# A nanobody against archaeal elongation factor 1-beta

A leucine sits on one helix of archaeal elongation factor 1-beta, a hydrophobic side chain in a site otherwise rich in glutamate and aspartate. This is the surface the nanobody faces. All structures and binding changes here are computed predictions, not laboratory measurements.

Target sequence: MGIAAVKIKIMPTSPEVDLERIEETAKELVESMGGKNCNFEEEPIAFGLKAIIAFFAWPEELELEDLEDSLNSIEDVSSIQVIDMRRALG

Starting nanobody: QVQLVESGGGLVQAGGSLRLSCAASGFTKRILLMAWYRQAPGKEREWVAAIPIHGGSPKYADSVKGRFTISRDNAKNTVYLQMNSLKPEDTAVYYCYVLSNHKYWGQGTQVTVSA

Folding the sequences together gives this model.
Amino acid sequence: MGIAAVKIKIMPTSPEVDLERIEETAKELVESMGGKNCNFEEEPIAFGLKAIIAFFAWPEELELEDLEDSLNSIEDVSSIQVIDMRRALG
Amino acid sequence: QVQLVESGGGLVQAGGSLRLSCAASGFTKRILLMAWYRQAPGKEREWVAAIPIHGGSPKYADSVKGRFTISRDNAKNTVYLQMNSLKPEDTAVYYCYVLSNHKYWGQGTQVTVSA
């Protein structure tokens, strides 16, 4: 019943990676697996490399680990880290 | 060289069942998710069911929950849609969808449910 506001950091493998493709693929996965309102920001790291920060609503009853595994399988992603998860009543 | 081959469509009376199949071949990148969409004439294509390849349970649109079951055979790279208790409003072209490095669509298979 409960909804969580989730923030996940997606690290690409290199600065040359197509961030838009990763974002589109991640959005499809999040929303296909039960998430809603998935949006992104890009965070510069160093030497042209940018992290992708995904923000979405996630039903608390669903296993977030399953989503993490799917996101980690996206081509050109080096790591996935949940950096914030807050309960949102609604 | 990517191919999605759908089969199993046809004409059926309300209350009946059909099983759709989609065989995926020619992929050189990982498949992340397989799904079914449908489109009735004059309507937008709508999502029906999805199954992620890595973990995760199948997900269904509210209109088909309890009646449709999506499943997959990893050895054959094939996704199935078992459709039970069919209603006339299920009439549509059903499309296989595969998410990999790109979005891939099948050619569609017609399902017609008569009253």
């Amino acid at each position: 019943m409960g909804i969580a506001a989730v923030k996940i950091k997606i690290m690409p493998t290199s600065p040359e990676v197509d961030l838009e493709r990763i974002e589109e693929t991640a959005k499809e996965l999040v929303e296909s697996m039960g998430g809603k309102n998935c949006n992104f920001e890009e965070e510069p790291i160093a030497f042209g490399l940018k992290a992708i920060i995904a923000f979405f609503a996630w039903p608390e009853e669903l296993e977030l680990e399953d989503l993490e595994d799917s996101l980690n399988s996206i081509e050109d992603v080096s790591s996935i880290q949940v950096i914030d998860m807050r309960r949102a009543l609604g | 060289q990517v191919q999605l081959v759908e089969s199993g469509g046809g004409l059926v009376q309300a209350g009946g069942s059909l099983r759709l199949s989609c065989a995926a071949s020619g992929f050189t990148k990982r498949i992340l998710l397989m799904a079914w969409y449908r489109q009735a004439p004059g309507k937008e294509r709508e999502w029906v069911a999805a199954i992620p390849i890595h973990g995760g349970s199948p997900k269904y649109a509210d209109s088909v929950k309890g009646r449709f079951t999506i499943s997959r055979d990893n050895a054959k790279n094939t996704v199935y849609l078992q459709m039970n208790s069919l209603k006339p409003e299920d009439t549509a072209v059903y499309y296989c969808y595969v998410l990999s490095n790109h979005k891939y669509w099948g050619q569609g298979t017609q399902v017609t449910v008569s009253a």

Numbering runs sequentially along each chain rather than by an antibody scheme, and edits always refer to the binder.

The leucine is target Leu29, initially covered by binder Leu32 and Leu33 from CDR1 and Leu99 from CDR3. CDR2 reaches target Met33, Asp66 and Ser73, while binder Lys29 and Lys103 form salt bridges with target Glu75 and Glu28, respectively. Each mutant is made from the current lead and compared with it.

## Around target Leu29

The mutant combining Leu32Lys, Gly56Asn and Leu99Ile scores below the starting design. It has no reliable pose, so its contacts are unknown. Originally, binder Leu32 and Leu99 both rest on target Leu29, and the backbone of binder Gly56 hydrogen-bonds to target Asp66. A charge beside that hydrophobic patch could be costly, but the three edits cannot be separated.

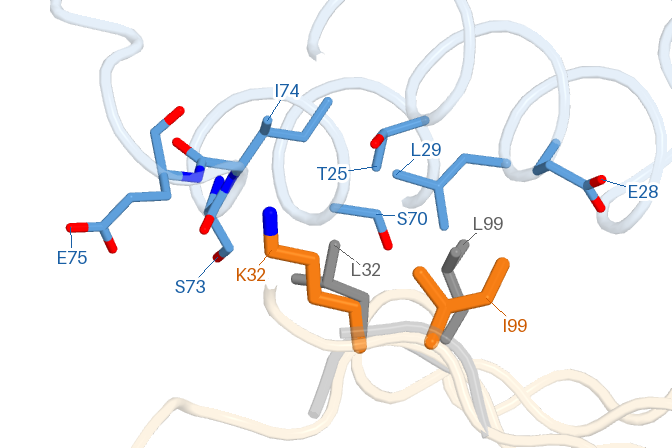
Leu32Lys and Leu99Ile laid onto the earlier pose near target Thr25, Leu29 and Ser73, with old side chains gray, new ones orange and target residues blue. Throughout, dashed lines are the polar contacts of just the one model drawn; a bond that most other predictions lack is treated as absent in the text.

Together, Lys29Glu, His102Arg and Lys103Pro are expected to enhance affinity, and this mutant becomes the current lead. The edited positions do not explain why: both salt bridges disappear, binder Glu29 lies near the like charge of target Glu75, Pro103 only grazes target Glu28, and position 102 makes no lasting contact either way. The benefit may come from elsewhere. Although binder Gly56 loses its backbone bond, binder Leu33 now packs against target Ser32 and Met33, and framework Tyr37 hydrogen-bonds to that serine.

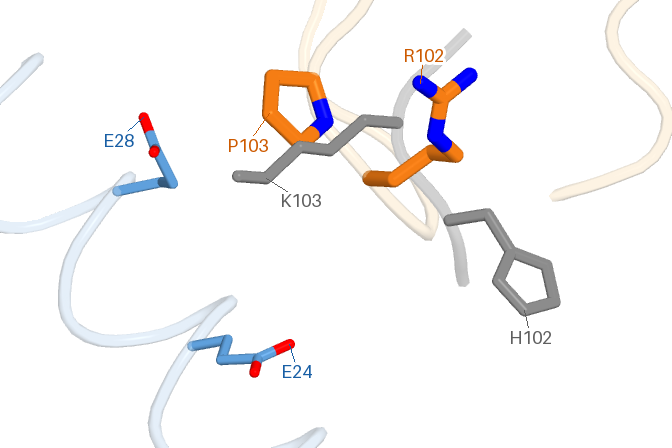
Lys103Pro and His102Arg, shown with target Glu24 and Glu28.

Leu32Asn alone is expected to reduce affinity sharply. In the current lead, this CDR1 leucine lies against target Leu29 and Ser73, whereas the mutant cannot be placed with confidence. Asparagine is similar in size but polar, which suggests that the position needs a hydrophobic side chain and fits the earlier lysine result.

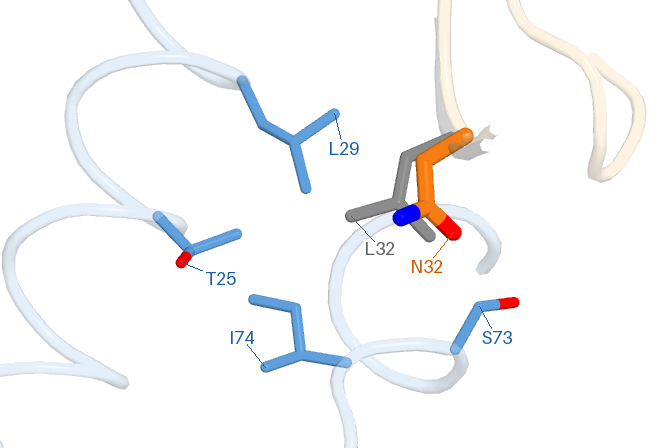
Leu32Asn laid onto the earlier pose, near target Leu29, Ser73 and Ile74.

With Ala50Gly in CDR2 and Ser100Thr in CDR3, the design scores above the current lead, and both edits are carried forward. Position 50 only brushes target Ser32 before and after, as position 100 does target Thr25. Nearby, however, binder Asn101 gains hydrogen bonds to target Arg21 and Glu75, plus one from its backbone to Thr25, and the like-charge contact of binder Glu29 disappears. A small repositioning of the loops is a plausible cause, though neither edit can take sole credit.

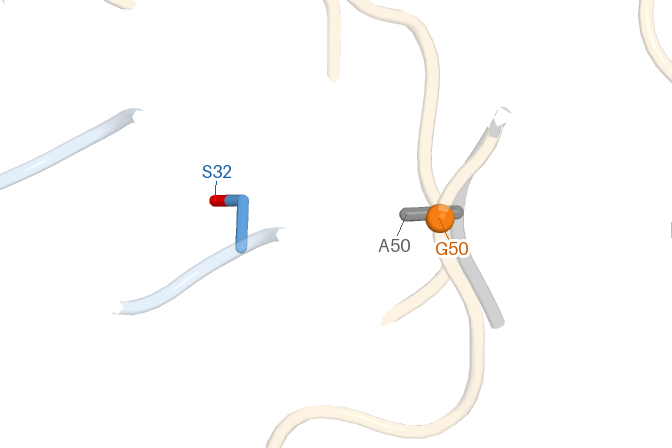
Ala50Gly beside target Ser32.

Pairing Leu33Val with Leu99Ile gives a mutant that scores far below the current lead. Binder Leu33 normally spans target Leu29, Ser32 and Met33, while Leu99 covers target Glu28 and Leu29. No dependable pose emerges for the replacements. Both remain hydrophobic but branch closer to the backbone, so shape is the likely difficulty.

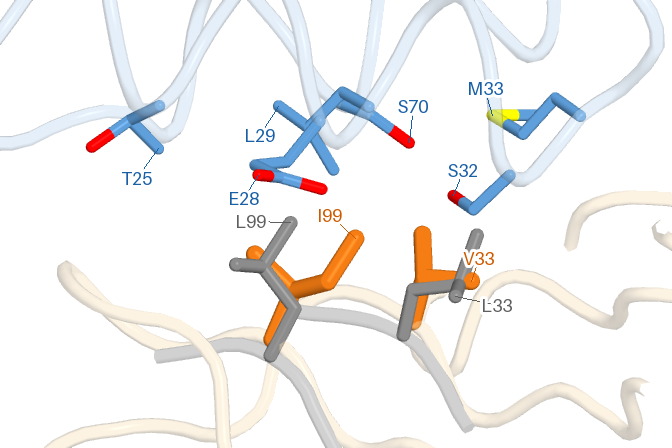
Leu33Val and Leu99Ile, with target Glu28, Leu29, Ser32 and Met33.

## CDR2 at target Asp66

Ser57His is expected to enhance affinity and joins the current lead. The serine hydrogen-bonds to target Asp66 only through its backbone. Histidine keeps that bond and adds one from its side chain, probably because the longer imidazole can bring a donor to the carboxylate.

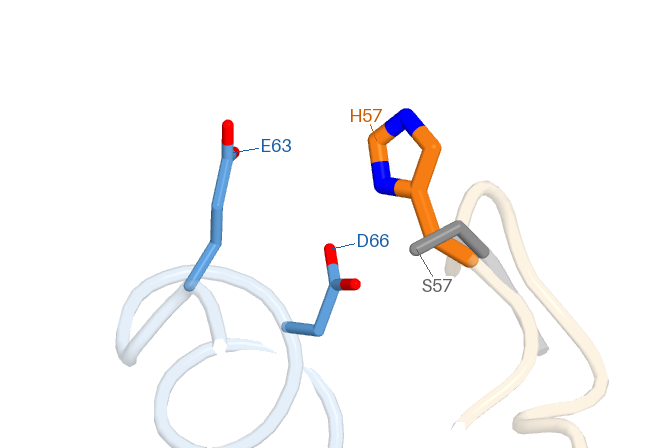
Ser57His near target Glu63 and Asp66.

## The helix face from Arg21 to Met33

A large drop in predicted affinity follows Tyr97Ile. Binder Tyr97 hydrogen-bonds to target Glu28, while isoleucine can only pack against it. Binder Tyr37 picks up a bond to that glutamate, but binder Lys59 loses its packing on target Leu62. The carboxylate appears to prefer a polar partner at position 97, and the substitute bond evidently does not compensate.

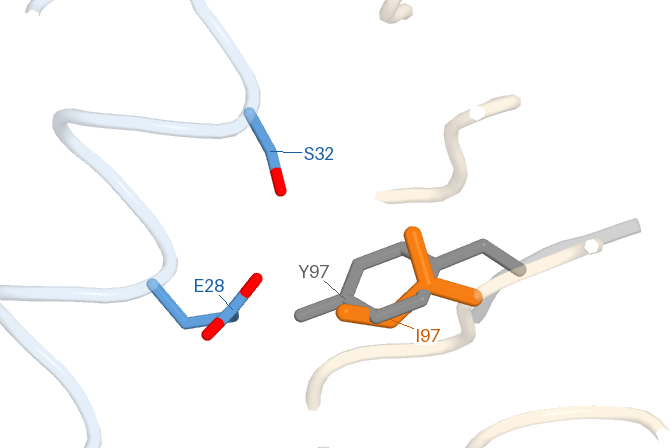
Tyr97Ile, with target Glu28 and Ser32.

The triple mutant Leu33Val, Leu99Ile and Thr100Ser is expected to reduce affinity greatly, and its pose is uncertain. Binder Thr100 has only a glancing contact with target Thr25, so the two leucines over target Leu29 are the likelier source of the loss. Restoring serine at position 100 does not rescue the pair.

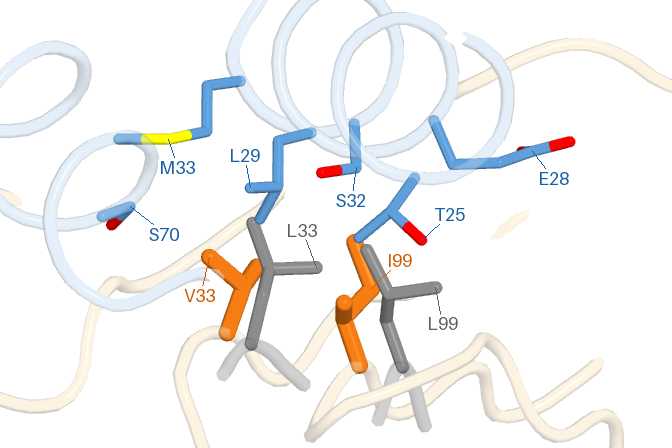
Leu33Val and Leu99Ile facing target Thr25, Glu28, Leu29 and Met33.

Leu33Val combined with Asn101Asp scores below the current lead. Valine still reaches target Leu29 and Met33 but no longer Ser32, which also loses its hydrogen bond from binder Tyr37. New packing by binder Tyr97 on that serine and by Pro103 on target Glu28 seems insufficient to make up for this. At position 101, the only steady contact in the current lead is now the backbone bond to target Thr25, and aspartate preserves it.

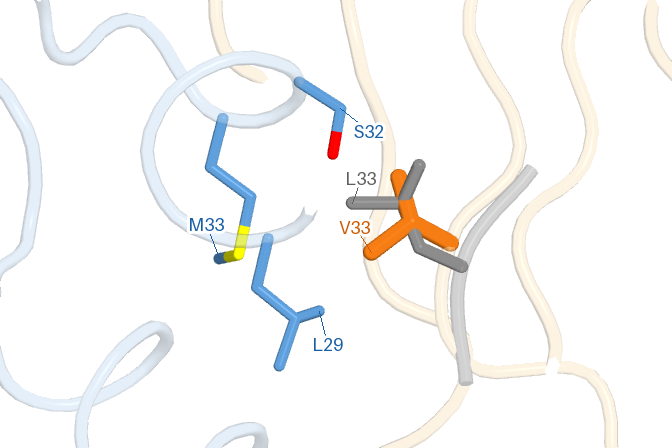
Leu33Val against target Leu29, Ser32 and Met33.

The CDR3 pair Leu99Ile and Asn101Asp is expected to reduce affinity. Isoleucine keeps the contact with target Glu28 but loses Leu29. Aspartate retains the Thr25 bond, gains packing and a salt bridge with target Arg21, and hydrogen-bonds to the backbone of target Glu75, though this brings it close to that glutamate's negative charge. Lost hydrophobic cover, repulsion or both may outweigh the gains.

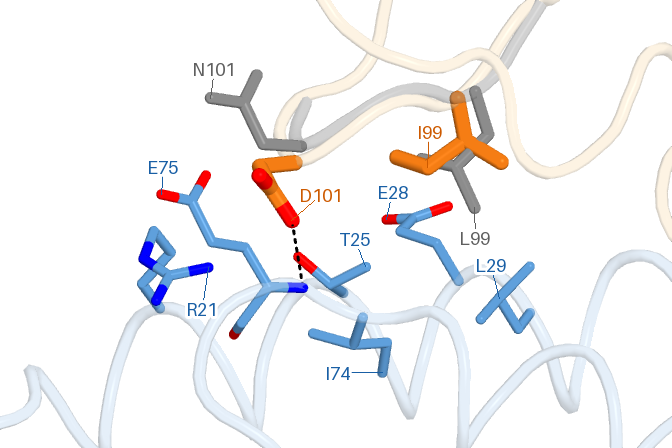
Asn101Asp and Leu99Ile, with target Arg21, Thr25, Leu29 and Glu75.

On its own, Leu33Val scores below the current lead. Again the valine holds target Leu29 and Met33 but falls short of Ser32, binder Tyr37 loses its bond to the serine, and binder Tyr97 packs there instead. This edit is therefore enough to cause a predicted loss, apparently because leucine's extra reach helps seat the helix.

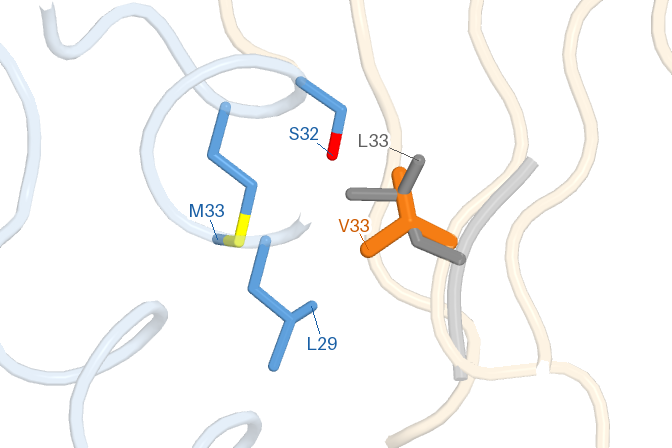
The single edit Leu33Val, with target Leu29, Ser32 and Met33.

When Tyr97Ile accompanies Asn101Asp, predicted affinity falls steeply. Without a trustworthy pose, the fate of the backbone bond from position 101 to target Thr25 is unknown. Isoleucine cannot replace the tyrosine's hydrogen bond to target Glu28, and since that edit is very costly alone, it may account for the result.

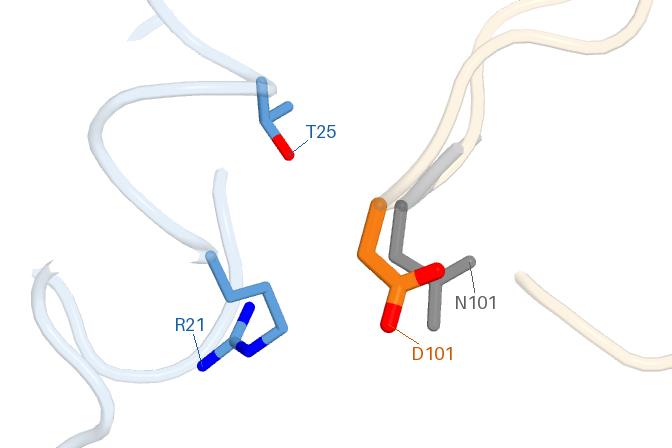
Asn101Asp near target Arg21 and Thr25.

Leu33Val and Leu99Ile, now in the lead carrying His57, score far below it. Here a pose is available: Ile99 still touches target Glu28 and Leu29, while Val33 misses Ser32. Binder Tyr97 gains packing on Glu28, but hydrogen bonds are lost from binder Tyr37 to target Ser32 and from binder Arg30 to the backbone of target Ser73. The drop exceeds that of Leu33Val alone, suggesting that isoleucine worsens the fit even when it keeps leucine's partners.

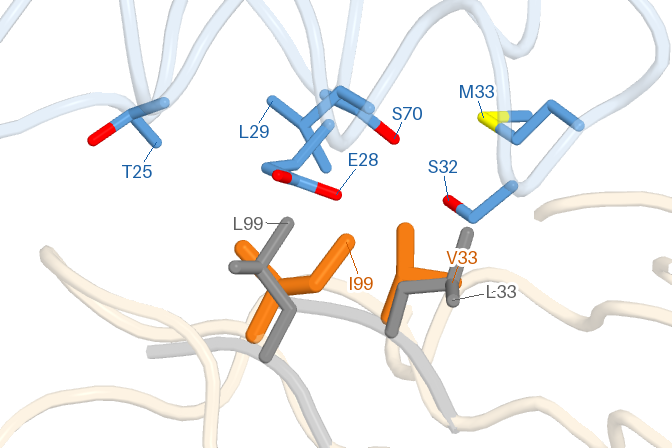
Leu33Val and Leu99Ile beside target Glu28, Leu29, Ser32 and Met33.

Combining Gly50Asn, Gly56Arg and Asn101Asp is expected to reduce affinity substantially. In the current lead, the two CDR2 glycines just skim target Ser32 and Asp66, respectively, and the Asn101 backbone bonds to target Thr25. Larger side chains might crowd the interface or alter the loop, but the mutant's placement is too uncertain to identify a cause.

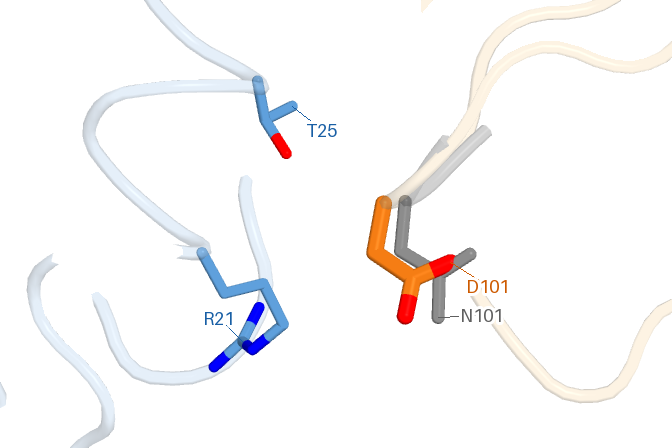
Asn101Asp, shown with target Arg21 and Thr25.

## The acidic flanks and the patch between them

Lys59Tyr and Pro103Tyr together score above the current lead and are both retained. In CDR2, Tyr59 keeps lysine's packing on target Met33, Leu62 and Asp66, exchanging the salt bridge with Asp66 for a hydrogen bond. In CDR3, where proline has no steady contact, Tyr103 packs on target Glu24 and Glu28 and hydrogen-bonds to Glu24.

Binder His54 also gains a bond to target Ser73, and His57 packs on Asp66, while the backbone bonds of His57 and Asn101 are lost. Tyrosine plausibly suits both flanks by offering a broad ring and a hydroxyl donor, although the share of each edit is unknown.

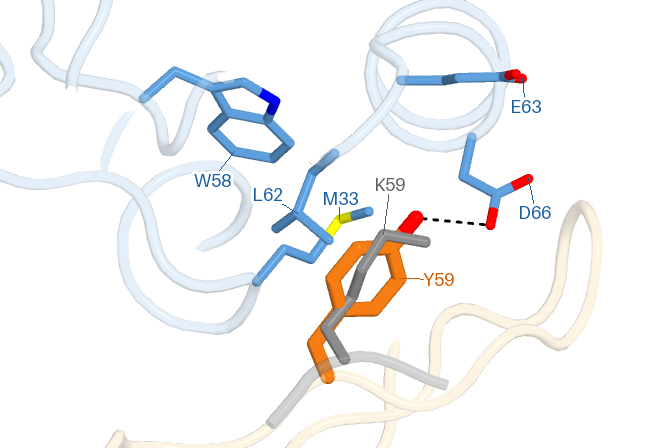
Lys59Tyr among target Met33, Leu62, Glu63 and Asp66.

The mutant carrying Arg30Leu and Pro52Phe is expected to reduce affinity markedly. Binder Arg30 has little contact with target Ser73 in this lead, whereas Pro52 nestles against target Met33 and Asp66. Phenylalanine may be too bulky there or may change the shape of CDR2. With two edits and no convincing pose, that remains conjecture.

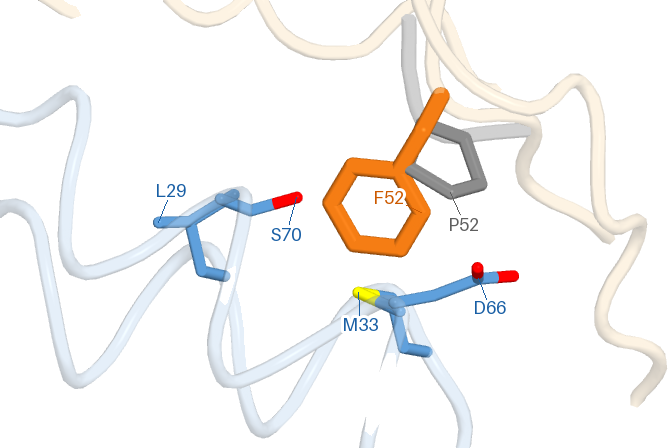
Pro52Phe laid onto the earlier pose, near target Leu29, Met33, Asp66 and Ser70.

Tyr59Arg scores well below the current lead. Arginine still packs on target Met33 and Leu62, forms a salt bridge with Asp66 and hydrogen-bonds to the backbone of Glu63, but it loses tyrosine's packing on Asp66. Lysine also makes that salt bridge, yet the tyrosine-bearing design outscores both. The ring's shape therefore seems to matter more here than a complementary charge.

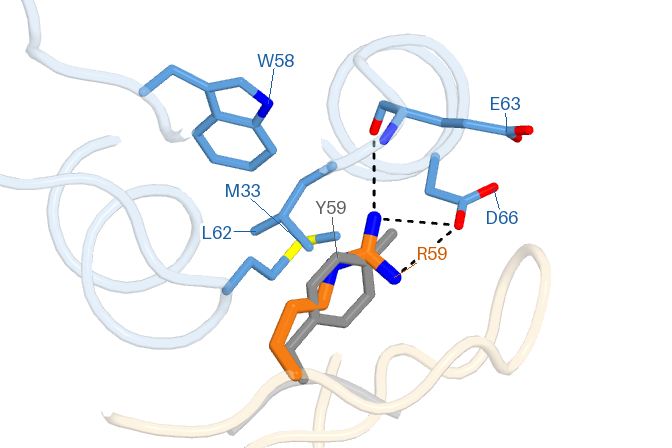
Tyr59Arg, with target Met33, Leu62, Glu63 and Asp66.

For Pro52His with Leu99Asp, the prediction is a large reduction in affinity, with no settled pose. Binder Pro52 fits against target Met33 and Asp66, and Leu99 now covers target Thr25, Glu28 and Leu29. Aspartate would put a negative charge between a glutamate and a leucine, and histidine could crowd the proline's space, so either may be responsible.

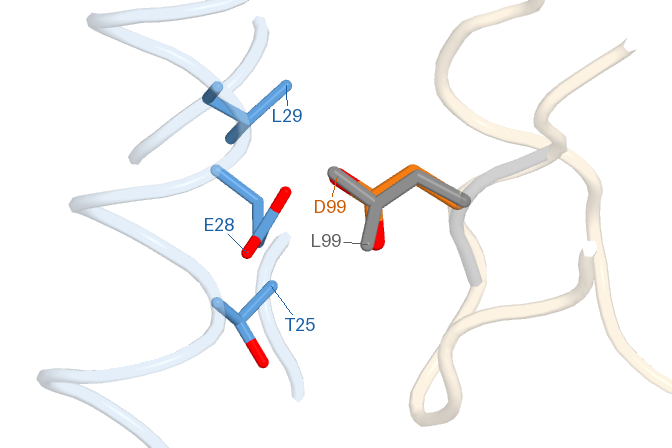
Leu99Asp laid onto the earlier pose, near target Thr25, Glu28 and Leu29.

Leu99Gln together with Asn101Ser scores far below the current lead, and its contacts cannot be assigned reliably. Glutamine would bring a polar amide onto target Leu29. Serine may be too short to replace Asn101, which in this lead hydrogen-bonds to target Arg21 and to both the side chain and backbone of Glu75.

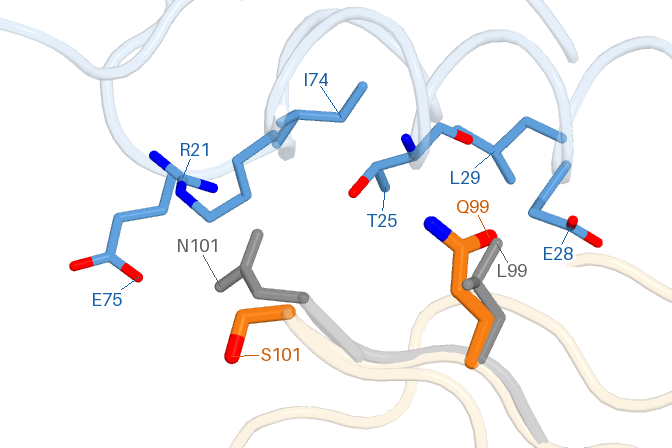
Leu99Gln and Asn101Ser laid onto the earlier pose, with target Arg21, Leu29 and Glu75.

## The assembled interface

The best design is the lead carrying both new tyrosines. It scores far above the start and has a confidently predicted interface. Its net edits are Lys29Glu, Ala50Gly, Ser57His, Lys59Tyr, Ser100Thr, His102Arg and Lys103Tyr.

Final nanobody: QVQLVESGGGLVQAGGSLRLSCAASGFTERILLMAWYRQAPGKEREWVAGIPIHGGHPYYADSVKGRFTISRDNAKNTVYLQMNSLKPEDTAVYYCYVLTNRYYWGQGTQVTVSA

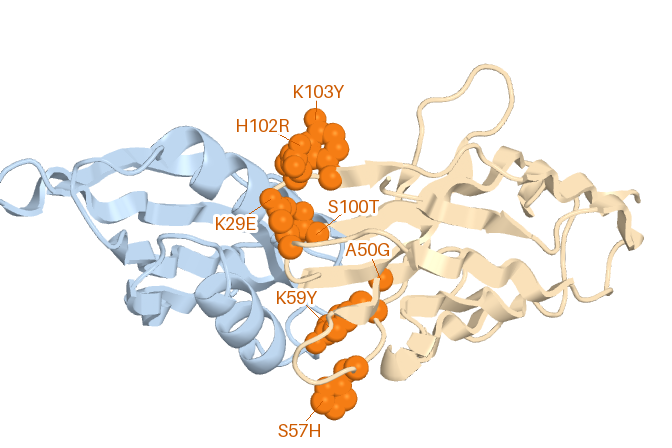
The whole final complex, with the target pale blue, the binder pale orange and side chains that differ from the start as orange spheres.

The predictions favor hydrophobic cover over target Leu29 and Met33, supplied by binder Leu32, Leu33 and Leu99, with compact Pro52 alongside. Asparagine at 32 and valine at 33 each lower predicted affinity alone, and every mutant replacing Leu99 scores lower, though always with other edits present. Framework Tyr37 and Trp47 complete this center at target Ser32, and binder Lys65 pairs with target Glu61 farther out.

Around the center, the predictions favor hydrogen-bonding side chains, mostly rings: binder His57 and Tyr59 at target Asp66, His54 at Ser73, Tyr97 at Glu28, Tyr103 at Glu24, and Asn101 between Arg21 and Glu75. They argue against polar or beta-branched replacements for the central leucines, against losing the Tyr97 hydroxyl and, more tentatively, against bulk at position 52. Acidic as this target is, trading the ring at position 59 for a positive charge is predicted to weaken binding despite the salt bridge.